Target, the head-tail adaptor from Palleronia aestuarii (possibly a single domain of it): MKNVRLTRPLILERADRLPDGAGGFSETWEALGVLWADVAPRAGRQMAAPVATVSQMSYRIMVRGAPQSSPQRPVPGQRFRDGARVFHIRAVTEAAPLAHFLICFCDEEVAA

Starting binder, a 112-residue nanobody (VHH): EVQLVESGGGLVQAGGSLRLSCVASGIDLRDHQNAWYRQPPGNERDWVATIVGDRTYYADSVKGRFTVSRDNAKNTLYLQMNSLEPEDTATYYCWDQDLGIWGQGTLVTVSS

Backbone model:
């Protein structure tokens, strides 16, 4: 295990889409629990010229592995929240035999 | 033989209080991440509260009414529930994240 430190508490959230009574939906987020995580930025891609004025806000977030039936197992489409910071989960993979860790590939939500 | 055993559930009038206990045996809970979840009849298991060390976290629906604590000398996790509402009716489970185990649950019924 290479220097994984699960020291940051993140709230795992699931999106709930609720009918708004007018034929559309409103979206709310339901907390599923707290996971301790190792949050690391992914090596960025330079974008735009002549100065790198846009960077991808991408993160690798590692958490302790959990069985499929766990209420706190992250899946794509969920998000992590750290106060005002929000990380949308795009992909999840297992980092070690027997799922000791999950690696969540996330994009941080950026205010417009 | 590692076990989590909840107790303290029962029937209570709306506005009342209950204190739930979760006693661990066969393992020392010190430094573990522990949580309470609840399962209303016919519904999914919902997150209630989490404790690790001195830090506590709560679902929005219970914040200000419920308090999670742990007594390491007694190897016991507690959930103090105040200002109970009928919507709090559920089977309450304790969870140990480090071991990946649940207790058996204790039923709380809140009557109007």
């Amino acid at each position: 295990m290479k220097n994984v430190r699960l020291t940051r508490p993140l709230i795992l959230e699931r999106a709930d889409r609720l009918p708004d009574g007018a034929g559309g939906f409103s979206e709310t987020w339901e907390a599923l629990g707290v996971l301790w995580a190792d949050v690391a930025p992914r090596a960025g891609r330079q974008m735009a010229a002549p100065v790198a004025t846009v960077s991808q806000m991408s993160y690798r977030i590692m958490v302790r592995g959990a069985p499929q039936s766990s209420p706190q197992r992250p899946v794509p489409g969920q998000r992590f929240r750290d106060g005002a910071r929000v990380f949308h989960i795009r992909a999840v993979t297992e980092a070690a035999p027997l799922a000791h860790f999950l690696i969540c590939f996330c994009d941080e939500e950026v205010a417009a | 033989e590692v076990q989590l055993v909840e107790s303290g559930g029962g029937l209570v009038q709306a506005g009342g209080s209950l204190r739930l206990s979760c006693v661990a045996s066969g393992i020392d809970l010190r430094d573990h991440q522990n949580a309470w979840y609840r399962q209303p009849p016919g519904n999914e298991r919902d997150w209630v509260a989490t404790i690790v060390g001195d830090r506590t976290y709560y679902a929005d629906s219970v914040k200000g009414r419920f308090t999670v604590s742990r007594d390491n000398a007694k190897n016991t996790l507690y959930l103090q529930m105040n200002s109970l509402e009928p919507e709090d009716t559920a089977t309450y489970y304790c969870w140990d994240q480090d071991l990946g185990i649940w207790g058996q649950g204790t039923l709380v019924t809140v009557s109007s």

The site comprised target strand residues P9, R14, E30 to V34, W36 and R64, and loop residues G65 to P67, P71 and Q72. Numbering is sequential along each chain and follows no antibody scheme. All structures were predicted, and all binding outcomes were computed from them rather than measured.

In the starting model, binder Q33 (CDR1) and T50, V52 and Y57 (CDR2) surrounded target W36. Framework W47 lay along target A31 to V34, while binder Y37, Q97 (CDR3) and W102 met the P71–Q72 loop. Each variant was compared with the baseline, the best design up to that point.

## Variant 1

V52W, R55H, Y57M and W95Q together were predicted to weaken binding. Binder V52 and Y57 had rested against target W36, Y57 also against P9 and V34, whereas R55 and W95 were marginal. The variant could not be placed reliably. Crowding at 52 or loss of the ring at 57 may have contributed.

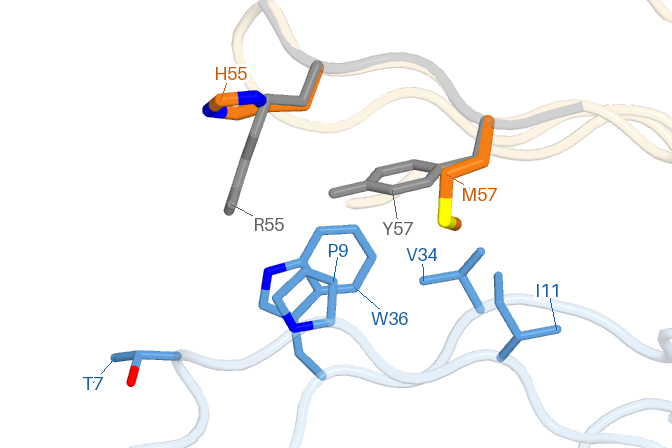
Y57M and R55H overlaid on the baseline pose near target P9, V34 and W36, with old side chains gray, new ones orange and target residues blue. Only one of the repeated predictions is pictured each time, with dashes for its possible hydrogen bonds; the text goes by what most predictions agree on, which may be fewer bonds.

## Variant 2

Q33A, in CDR1, was predicted to strengthen binding and became the baseline. Alanine kept the contact with target W36 but gave up glutamine's hydrogen bond to the V34 backbone. Binder Q97 took over that bond, and W95 settled against target Q72. Removing the polar side chain apparently let CDR3 reach the strand.

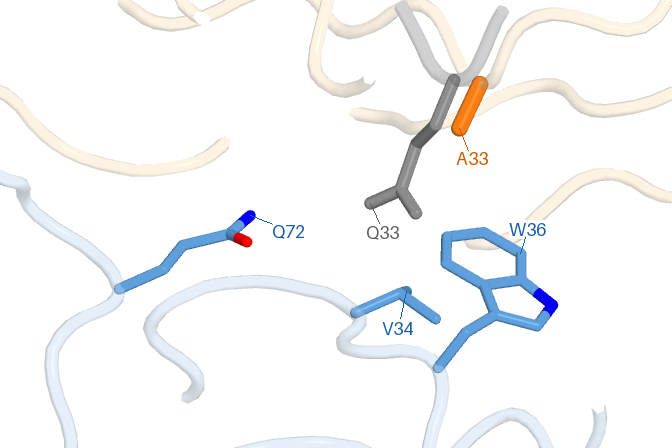
Q33A with target V34, W36 and Q72.

## Variant 3

V52A, in CDR2, further strengthened predicted binding and was carried forward. Both valine and alanine touched target W36, so the contacts alone did not explain the gain. A methyl group may fit beside the bulky indole more easily than a branched side chain.

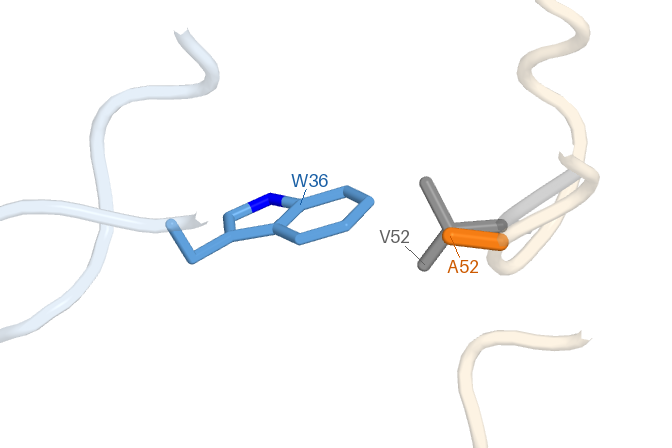
V52A with target W36.

## Variant 4

Combining A33L, Y57V, W95N and Q97L was predicted to weaken binding greatly, and no dependable complex emerged. Leucine could not reproduce the hydrogen bonds from binder Q97 to target Q72 and the V34 backbone, and valine offered less surface than Y57. Either loss could have mattered.

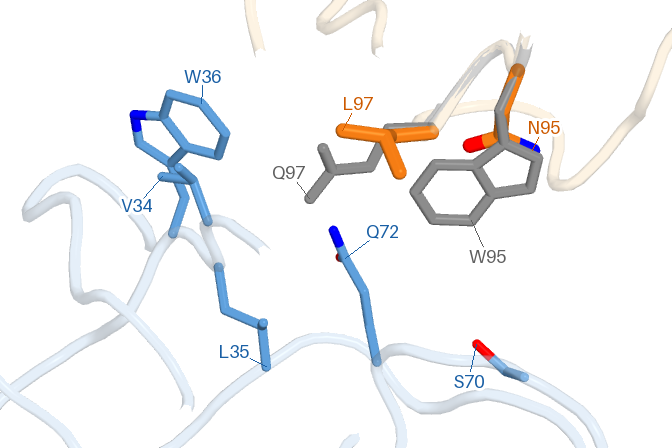
Q97L and W95N overlaid on the baseline pose near target V34, W36 and Q72.

## Variant 5

With T50N, A52V, Y57Q and Q97V, predicted binding fell sharply. The binder's position was uncertain. The changes put polar amides at 50 and 57, which had faced the largely nonpolar target V34 and W36, reversed V52A and removed the hydrogen-bonding group at 97. Their effects could not be separated.

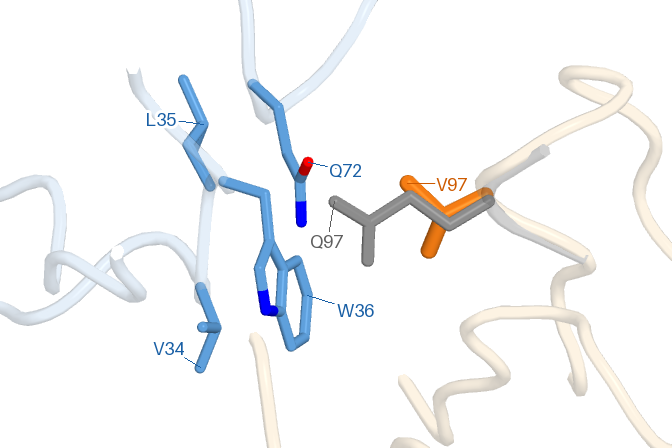
Q97V overlaid on the baseline pose near target V34, W36 and Q72.

## Variant 6

T50D, R55I, Y57L and Q97Y gave much weaker predicted binding, with no reliable placement. Aspartate brought a charge where binder T50 had met target V34 and W36, a potentially costly burial. Tyrosine can form hydrogen bonds, but its rigid ring may not have reached the partners of Q97.

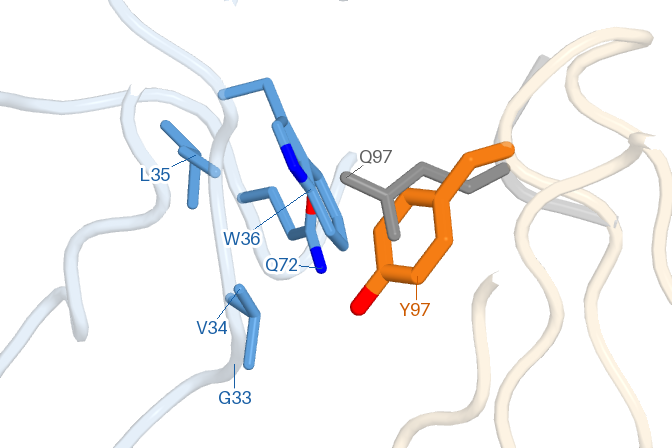
Q97Y overlaid on the baseline pose near target V34, W36 and Q72.

## Variant 7

R30E and D31E in CDR1, with R55E and T56I in CDR2, left predicted binding about the same, and the baseline was kept. Of the original residues, only R55 had grazed the target, at P9 and W36. None of the replacements made a steady contact, consistent with their lying outside the core interface.

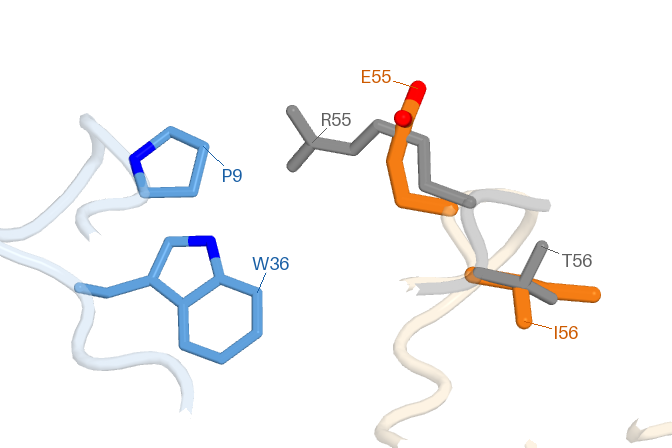
R55E and T56I with target P9 and W36.

## Variant 8

A large loss of predicted binding followed T50W, Y57I, W95Y and Q97V. The model gave no trustworthy arrangement. Tryptophan may have been too large for the space binder T50 occupied against target V34 and W36, but the Y57 ring and Q97 amide were also gone.

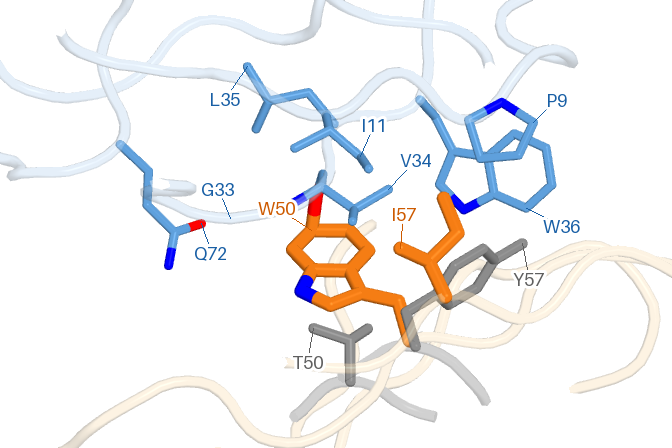
T50W and Y57I with target P9, V34, W36 and Q72.

## Variant 9

A33D alone was predicted to weaken binding severely. Aspartate replaced alanine's nonpolar contact with a hydrogen bond to target W36, while binder Y57 lost its contact with that residue. The new bond probably did not repay the cost of stripping water from a carboxylate beside the indole.

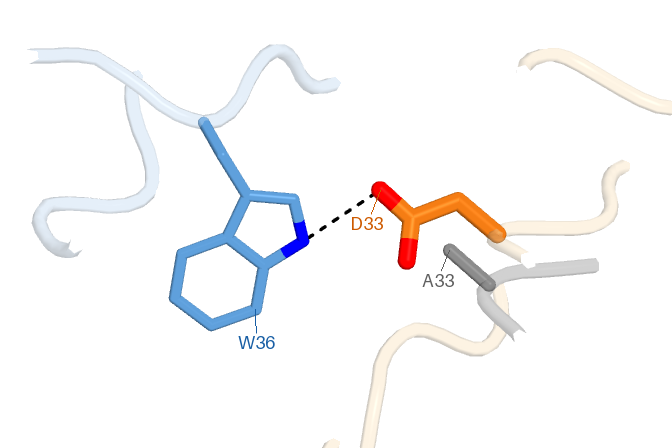
A33D with target W36.

## Variant 10

A52I, R55V, W95S and Q97Y made predicted binding far weaker and left the complex poorly defined. Isoleucine restored branched bulk where binder A52 had faced target W36. W95 and Q97, both partners of target Q72, were replaced at the same time, so no single cause could be assigned.

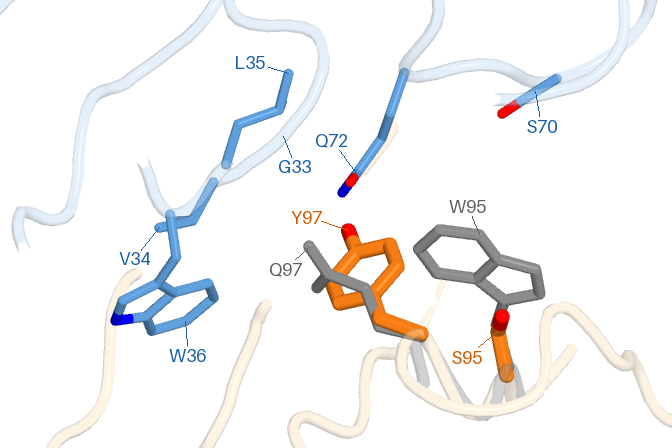
Q97Y and W95S overlaid on the baseline pose near target V34, W36 and Q72.

## Variant 11

R55V by itself was predicted to weaken binding substantially. Arginine had only brushed target P9 and W36, and valine made no steady contact. So small a difference did not explain the result, although an effect of the β-branched residue on CDR2 shape was possible.

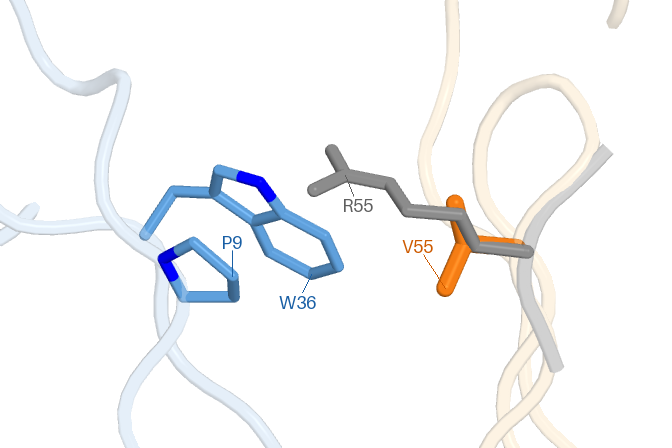
R55V with target P9 and W36.

## Variant 12

Predicted binding dropped steeply with A33L, R55M, Y57F and Q97E, and the binder had no well-defined position. Phenylalanine preserved the ring that had met target P9, V34 and W36. Glutamate at 97, however, added a charge and could not donate hydrogen bonds as glutamine did, making it a plausible but unproven cause.

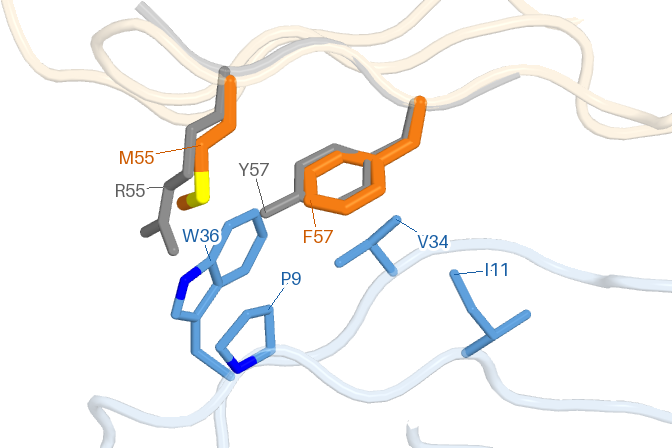
Y57F and R55M overlaid on the baseline pose near target P9, V34 and W36.

## Variant 13

A33P, T50V, A52Y and R55H were together predicted to weaken binding greatly. No convincing complex was obtained. Binder positions 33, 50 and 52 had all bordered target W36, where tyrosine may have crowded the indole or proline distorted CDR1.

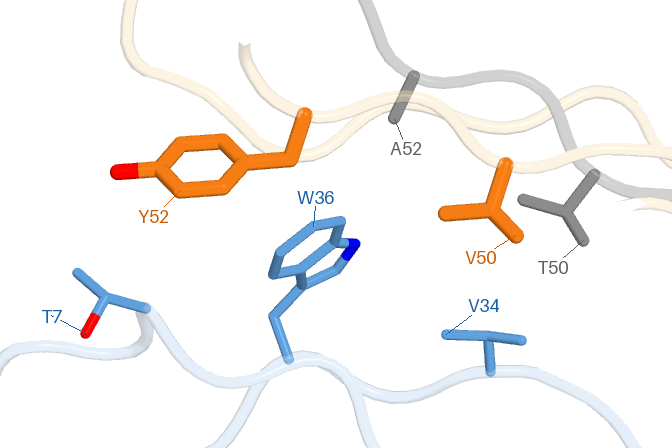
T50V and A52Y with target T7, V34 and W36.

## Variant 14

R55E alone had little effect on predicted binding and was not adopted here. Like valine, glutamate lost the faint contacts with target P9 and W36. Neither those contacts nor the positive charge therefore appeared necessary, and the penalty for valine seemed to arise from that residue itself.

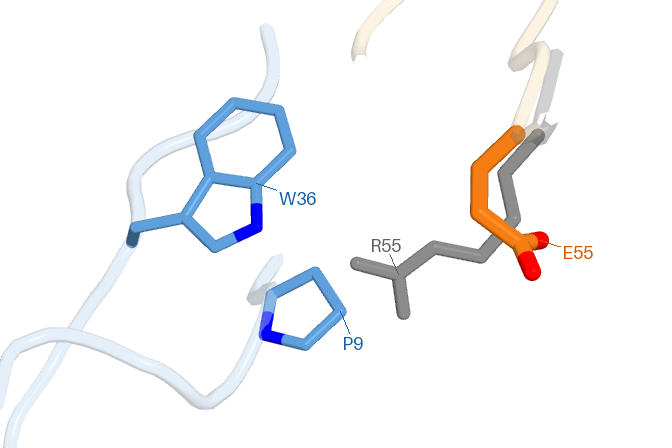
R55E with target P9 and W36.

## Variant 15

G100S, in CDR3, left predicted binding essentially unchanged, so the baseline stood. Serine reached target P67, whereas glycine had made no steady contact. This small addition at the rim apparently contributed little.

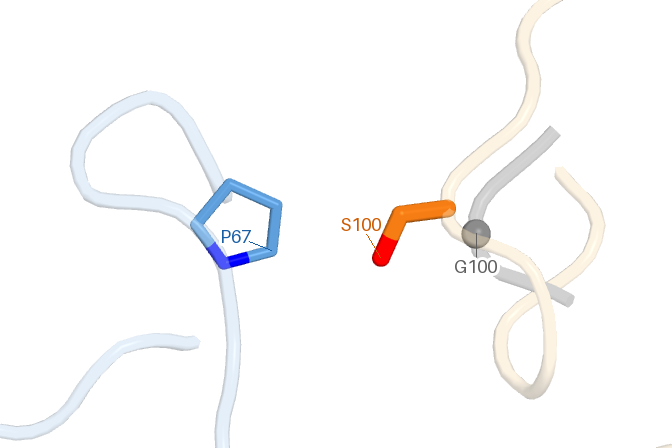
G100S with target P67.

## Variant 16

With A33L alone, predicted binding stayed about level, and alanine was retained. Leucine touched target V34 and L35 as well as W36. Binder Y57 lost W36 and gained I11, while Q97 gained contact with L35 and a hydrogen bond to the W36 backbone. The salt bridge from binder E44 to target R14 disappeared, as did the like-charge approach of binder D46 to target E30. These gains and losses may have cancelled.

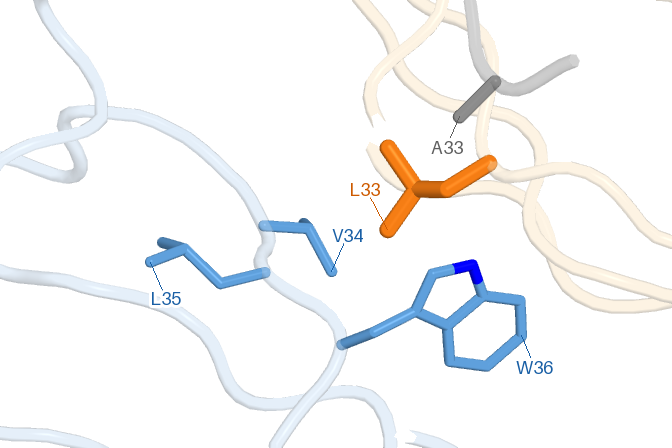
A33L with target V34, L35 and W36.

## Variant 17

N34I, R55E, W95L and G100S together were predicted to strengthen binding and were adopted. In CDR3, L95 kept tryptophan's contact with target Q72, and S100 reached P67. Binder Y37 gained side-chain packing with Q72, while T50 lost contact with V34. Neither I34 nor E55 touched the target steadily, and N34 had not either. Because R55E and G100S were neutral alone, N34I or W95L may have improved the fit, but neither was isolated, and the changes could have acted jointly.

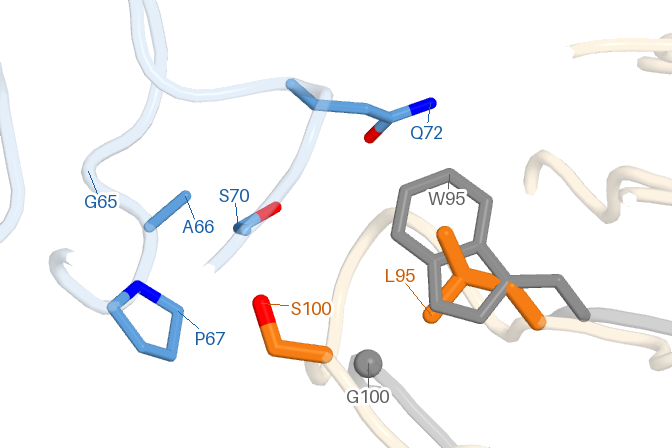
W95L and G100S with target P67, S70 and Q72.

## Final design and interface preferences

Variant 17 was the best design, carrying Q33A, N34I, V52A, R55E, W95L and G100S. Its interface was modelled with confidence, and its predicted binding was far stronger than at the start.

Final sequence: EVQLVESGGGLVQAGGSLRLSCVASGIDLRDHAIAWYRQPPGNERDWVATIAGDETYYADSVKGRFTVSRDNAKNTLYLQMNSLEPEDTATYYCLDQDLSIWGQGTLVTVSS

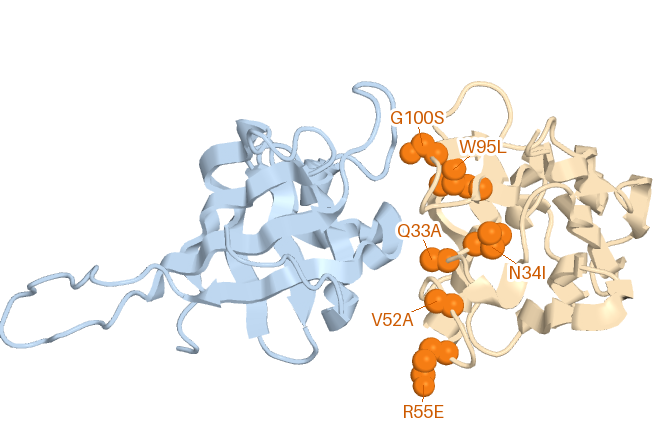
The final complex, with the target pale blue, the binder pale orange and side chains differing from the start as orange spheres.

Around target W36, the predictions favored a nonpolar binder residue at 33, either alanine or leucine, and the small alanine at 52. They also favored keeping T50, an aromatic Y57 across target P9, V34 and W36, and Q97, whose amide linked the V34 backbone to Q72. Every variant replacing T50, Y57 or Q97 lost predicted binding, although each also carried other changes.

The framework supplied much of the remaining interface and was never varied at these contacts. Binder W47 covered target A31 to V34, Y37 hydrogen-bonded to Q72 and the L32 backbone, W102 met P71, and E44 paired with R14. Binder D46 remained close to the like-charged target E30. In CDR3, leucine at 95 and serine at 100 were compatible with the target loops.

The predictions most clearly disfavored aspartate at 33 and valine at 55, followed by bulk at 52. They favored a close nonpolar fit around W36 with the Q97 hydrogen bonds intact, and did not reward extra contacts for their own sake.